# Nanobody design review: type II nicking enzyme V.NaeI

The target is the type II nicking enzyme V.NaeI (vsr) from Lentzea aerocolonigenes.

Target sequence: MSDKSSRAAARARAHASGTYPAPLNAGRSRNMQANRRSGTKPEAALRSALFKLGYRYRKDFLLRLGDGVKVKPDIVFTARKVAVFIDGCFWHVCPDHGRQPTTNEWYWSPKLRRNVERDRTVNQSLTNAGWRVLRVWEHEELQDAVAAVVDTLHHLEHGFDTSAED

Starting nanobody, numbered sequentially: DVQLVESGGGLVQAGGSLRLSCAASGFTFSEYYMYWGRQAPGKGREWVSDISVSGGSTYYASSVKGRFTISRDNAKNTLYLQMNNLKPEDTALYYCVKDLHHRAAGEIDVWGQGTQVTVSS

This is the structural model for those sequences.
Amino acid sequence: MSDKSSRAAARARAHASGTYPAPLNAGRSRNMQANRRSGTKPEAALRSALFKLGYRYRKDFLLRLGDGVKVKPDIVFTARKVAVFIDGCFWHVCPDHGRQPTTNEWYWSPKLRRNVERDRTVNQSLTNAGWRVLRVWEHEELQDAVAAVVDTLHHLEHGFDTSAED
Amino acid sequence: DVQLVESGGGLVQAGGSLRLSCAASGFTFSEYYMYWGRQAPGKGREWVSDISVSGGSTYYASSVKGRFTISRDNAKNTLYLQMNNLKPEDTALYYCVKDLHHRAAGEIDVWGQGTQVTVSS
Repeated sequence: MSDKSSRAAARARAHASGTYPAPLNAGRSRNMQANRRSGTKPEAALRSALFKLGYRYRKDFLLRLGDGVKVKPDIVFTARKVAVFIDGCFWHVCPDHGRQPTTNEWYWSPKLRRNVERDRTVNQSLTNAGWRVLRVWEHEELQDAVAAVVDTLHHLEHGFDTSAED
Repeated sequence: DVQLVESGGGLVQAGGSLRLSCAASGFTFSEYYMYWGRQAPGKGREWVSDISVSGGSTYYASSVKGRFTISRDNAKNTLYLQMNNLKPEDTALYYCVKDLHHRAAGEIDVWGQGTQVTVSS
């Protein structure tokens, strides 16, 4: 059995569980968390990069799902039904940087668990409503996050959206 | 304004039962996770149990699992805690709490005033 088959299965399980795609390259590059430290929010960096590549999307777009769930993804491609979330490592318990606080664990430990469970519920509600959901960590390299969005869009259709369409 | 009003506390003998209620107003109750916390005399606060928006997922502190049951009625905007086989160590002020989801570190969820439960041996 090939290693590629095993990796594909692992990636599918990670995506379904709300974990994230592996980086596309091993080289160092500026990550979205580093942009935050320079005063640029991670979502702004990803939005700008996609916009410069010719992609057009909605921000601050409220999705009202049929099961009563309401959500505002960081980036919404309405025509293609793609919702992108950029997850903070602390709030969403990133495998690499998520950690329990040493104070008030009685409060924070169950709260962070509830946040993870809520993410899974949102993912399922969006999927049930026909949306493709992509979650990327704020610590991800910007170029990897862009590639993940582009790959998701190319799976559904080819080419760039134009502002005239929305 | 968010209001959380707990009731149903009282004095009960060990092995007994109580049912706590929390009447919620000032927000869309069915959109929020809710939980119970408690604080025993001279001790810090403790998380007891929480419940998802639909009521489909429930979690319990190990000290109460199997004895306490959390539930909610979204039509009545009410959170419940059924407490069976009560022990003296369950003596505490019990608080109904609204989970605020995402917020800055250091902020805490919205707590009610609490209802006293006293378990005599």

Nothing here has been assayed: all structures and effects on binding are computed predictions.

## CDR1, CDR2 and CDR3 around target R114

With Y33A, the binder is expected to bind far less tightly than its parent, the starting design. Y33 in CDR1 rests against target R114 and R118, and the mutant has no reliable pose. Alanine probably leaves these long side chains unsupported.

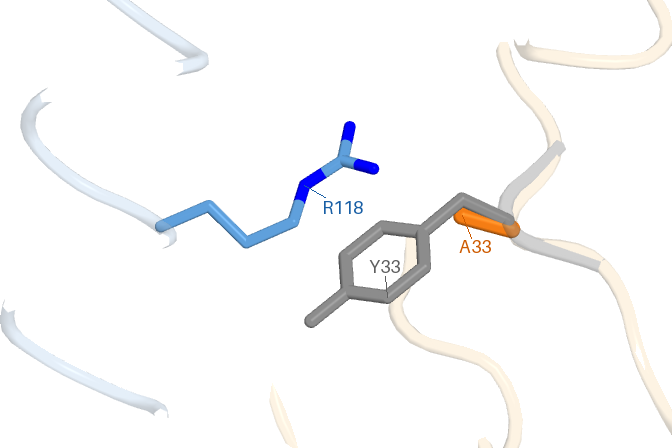
Y33A near target R118, with the old side chain in gray, the new one in orange and the target in blue. Each close-up shows one of several predicted models, with close polar atoms joined by dashes; the text follows the consensus of the predictions, so the two can differ.

The predicted consequence of D50S is greatly weakened binding. D50 in CDR2 forms salt bridges with target R113 and R114. The serine mutant cannot be placed with confidence, which suggests that these arginines need a negative partner.

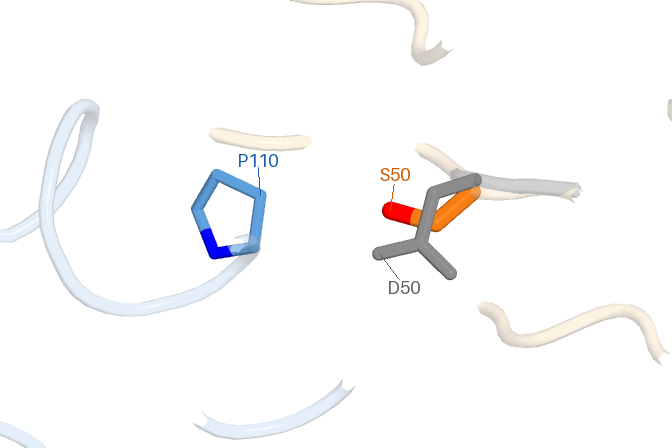
D50S, shown with target P110.

Relative to the parent, D109E is predicted to make a much poorer binder. D109 in CDR3 lies against target Y107, hydrogen-bonds to it, and pairs with target K111 and R114. Glutamate keeps the charge but yields no dependable pose, so side-chain length seems to matter.

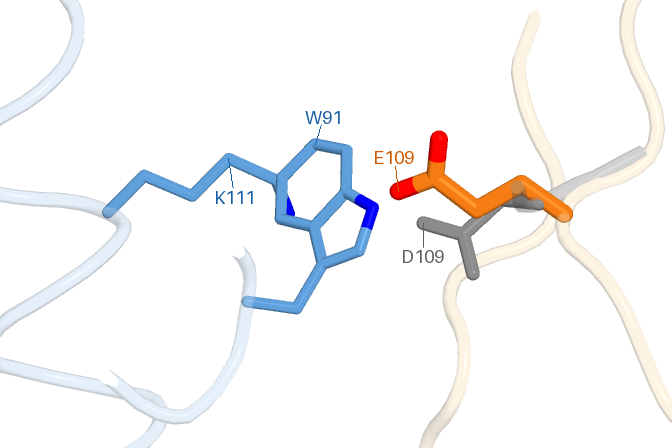
D109E, shown with target W91 and K111.

With Y33V applied, modelled binding is sharply reduced. Valine offers more hydrophobic surface than alanine, yet the pose is again uncertain. It is presumably too short to replace the ring against target R114 and R118.

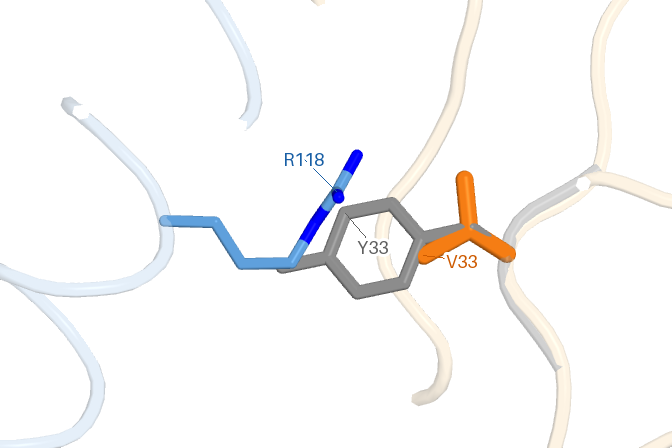
Y33V, shown with target R118.

## The middle of CDR3

If R103Y+A104F is introduced, binding is predicted to weaken. Neither original residue holds a steady target contact. Y103 lies along target V69, K70 and V71 and hydrogen-bonds to the backbone of G68 and K70, while F104 meets target L62 and K72.

The binder also shifts. Its framework residues R45 and W47 find new contacts, but Y35 leaves target R114, and S57 and Y59 lose their hydrogen bonds to target E117. Those losses apparently outweigh the gains, and the starting design remains the parent.

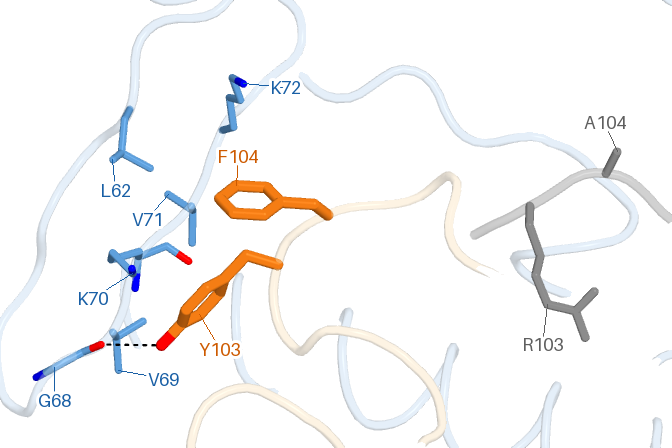
R103Y+A104F, shown with target L62 and G68 through K72.

For H101Y+R103D+A104S, binding is expected to increase over the parent. H101 touches and hydrogen-bonds to target R118. In a shifted pose, Y101 lies against target N115 and R118 and hydrogen-bonds to D119. Binder positions 103 and 104 have no steady contact before or after. Tyrosine's longer reach may help, as may a more negative loop near a basic surface, but the effects cannot be separated. This mutant becomes the parent.

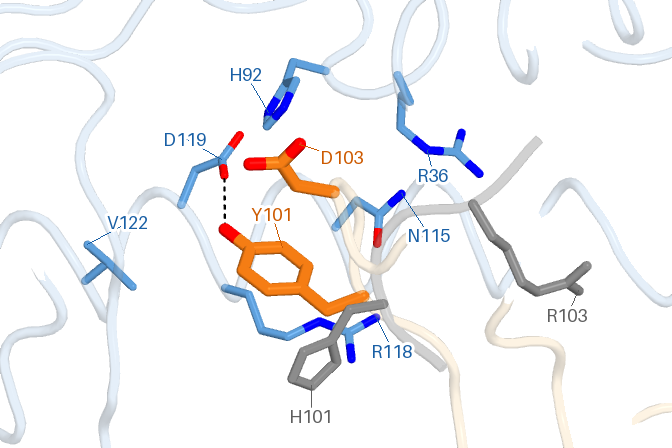
H101Y and R103D, shown with target residues including N115, R118 and D119.

## CDR1 and CDR2 between the target helix and the G68 loop

With Y33K+V53T, the binder is expected to bind far less tightly. In the parent, Y33 contacts target R114, E117 and R118, with a hydrogen bond to E117, while V53 in CDR2 only grazes target D67 and G68. The mutant has no trustworthy pose. Lysine beside arginines is a plausible cause, though V53T may contribute.

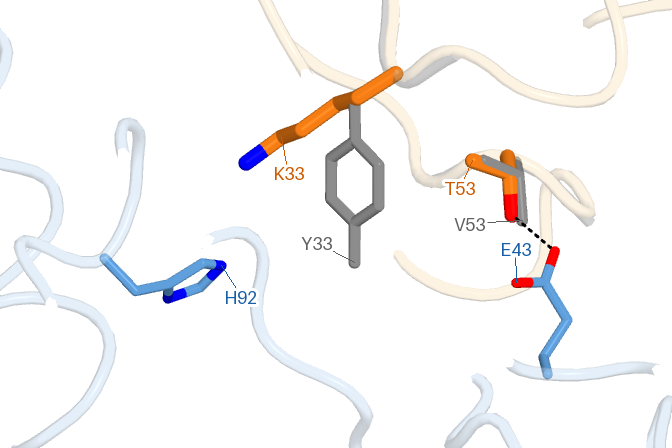
Y33K+V53T, shown with target E43 and H92.

The computed consequence of Y32E+Y33E is weakened binding. Y32 in CDR1 scarcely reaches target K70, whereas E32 forms a salt bridge with it. E33 trades the ring's contacts for a salt bridge with target R118. Binder E31 and D103 gain contacts with target R64 and W91 respectively, but S57 and Y59 lose their hydrogen bonds to target E117. Complementary charge seems an incomplete substitute for the ring, and the parent stays.

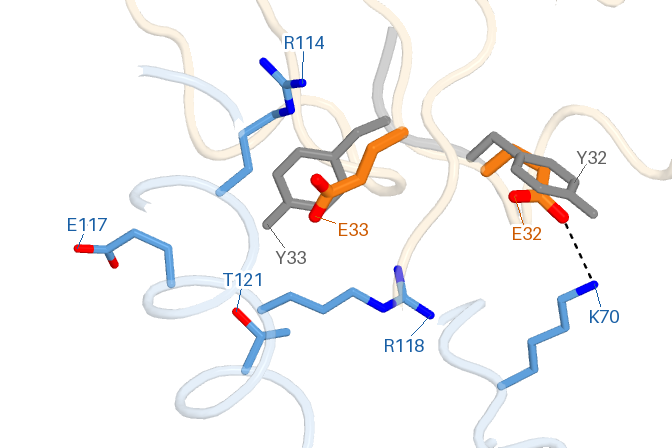
Y32E+Y33E, shown with target K70, R114, E117, R118 and T121.

Relative to the parent, D50E+V53T is predicted to give a much poorer binder. No convincing pose emerges. The longer acid may not fit where D50 pairs with target R113 and R114, but V53T is never tried alone and could share responsibility.

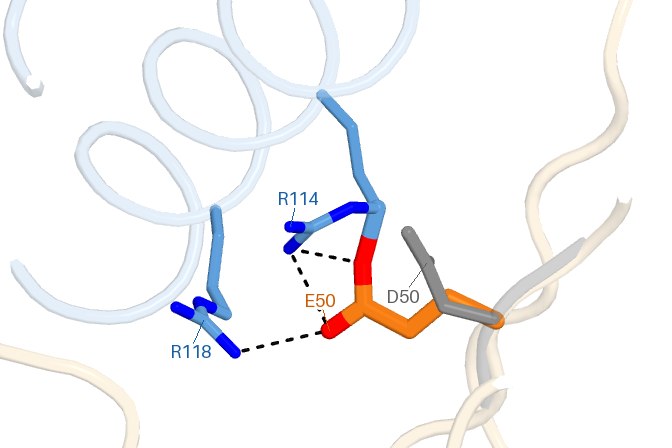
D50E, shown with target R114 and R118.

## CDR2 and CDR3 along the target strand and helix

With V53Y+L100T applied, predicted binding is enhanced. Where valine only brushes the target loop, Y53 settles against target G68, V69 and R118. T100 in CDR3 keeps leucine's backbone hydrogen bond to target K111 and adds one through its hydroxyl. Binder Y101 also comes to rest against target D119. Both the filled space and the added polar contact could help, and the mutations are carried forward together.

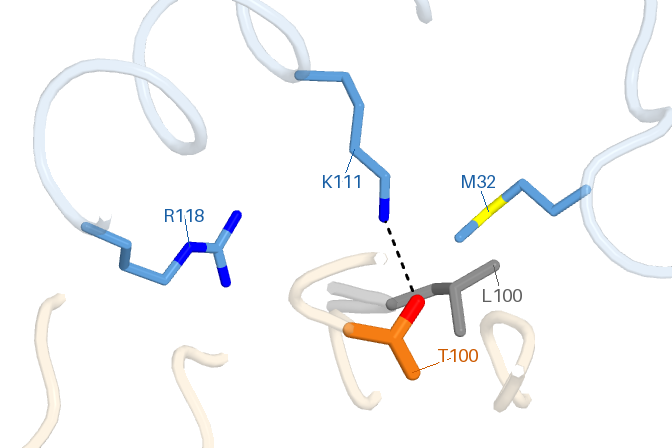
L100T, shown with target M32, K111 and R118.

If A105S is introduced, binding is predicted to improve. This CDR3 position touches target K72 as either residue, so the local contact does not explain the gain. Elsewhere, Y101 reaches target V71 and hydrogen-bonds to target R135, the H102 backbone bonds to target H92, and E31 loses its salt bridge with target K70. Serine may favor a better-fitting loop shape. This mutant becomes the parent.

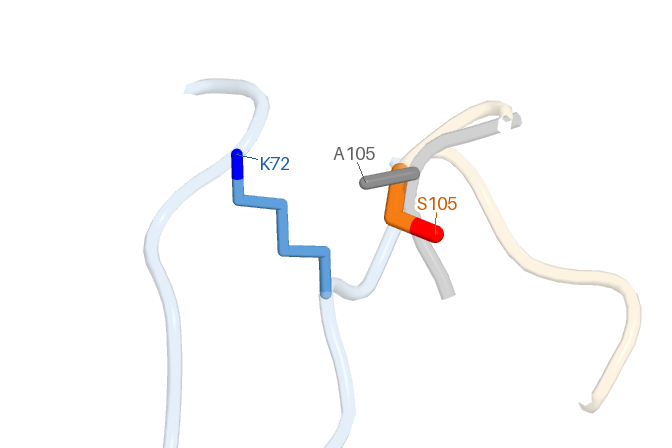
A105S, shown with target K72.

For S57Q, binding is expected to stay about level with the parent. S57 in CDR2 hydrogen-bonds to target E117, whereas glutamine leans against it. Binder H102 gains hydrogen bonds to target H92 and N115, while Y33 loses its packing against target E117 and S105 leaves target K72. The changes appear to cancel, and S57 is kept.

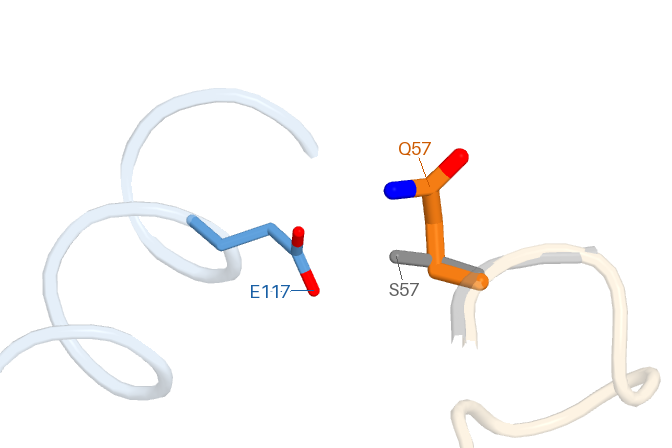
S57Q, shown with target E117.

With S104Q+D109M, the binder is expected to bind far less tightly. In the current parent, S104 hydrogen-bonds to the backbone of target K72 and sits against K72 and D74. D109 bonds to target Y107 and pairs with K111. The mutant cannot be reliably placed. Glutamine may crowd the strand, and methionine cannot form the salt bridge, so either could be responsible.

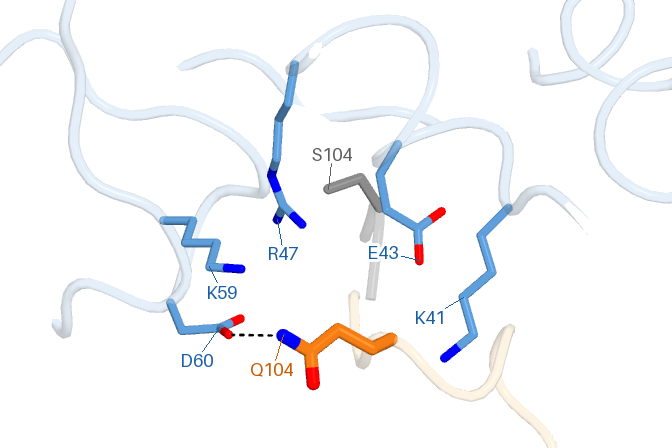
S104Q, shown with target K41, E43, R47, K59 and D60.

The predicted consequence of Y101V is greatly weakened binding. Y101 fits among target V71, H92, N115, R118, D119 and V122, hydrogen-bonding to D119 and R135. Valine retains only the R118 contact. The pose shifts, Y33 no longer lies against target E117 and R118, and T100 loses its side-chain bond to target K111. New contacts from binder E31 to target K70 and from H102 to target Y20 do not compensate. The tyrosine probably anchors the loop and helps position its neighbors.

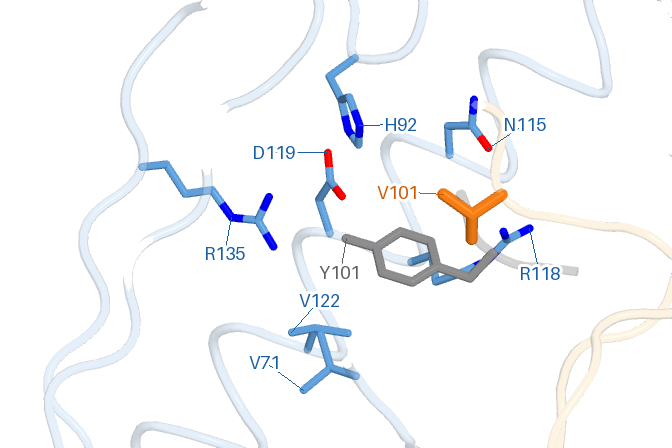
Y101V, shown with target V71, H92, N115, R118, D119, V122 and R135.

## The whole interface

The best design carries V53Y+L100T+H101Y+R103D+A104S+A105S. Its interface is modelled with confidence, and it is predicted to bind far better than the start.

Final sequence: DVQLVESGGGLVQAGGSLRLSCAASGFTFSEYYMYWGRQAPGKGREWVSDISYSGGSTYYASSVKGRFTISRDNAKNTLYLQMNNLKPEDTALYYCVKDTYHDSSGEIDVWGQGTQVTVSS

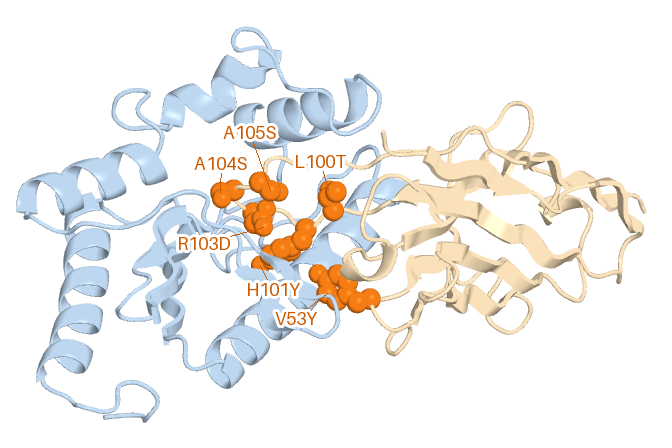
The final complex, with the target in pale blue, the binder in pale orange and the side chains that differ from the start as orange spheres.

The predictions favor short acids and tyrosines along the target's basic helix. Binder D50, D99 and D109 pair with the patch formed by target K111, R113, R114 and R118, although D99 is untested by mutation. Y33 covers target R114 and R118, and Y101 reaches on to target D119 and R135.

Around this core, the favored design combines an aromatic residue at binder position 53 with threonine at 100, and places D103 and small serines at 104 and 105 beside target K72. Of these, only S105 has its benefit isolated. Position 57 accepts serine or glutamine.

The predictions argue against shrinking Y33 or Y101, putting a charge at position 33, and neutralizing or lengthening D50 or D109, though some of that evidence comes from combined mutations. They also disfavor paired aromatics at 103 and 104, where added contacts come with a shift that breaks the CDR2 hydrogen bonds to target E117.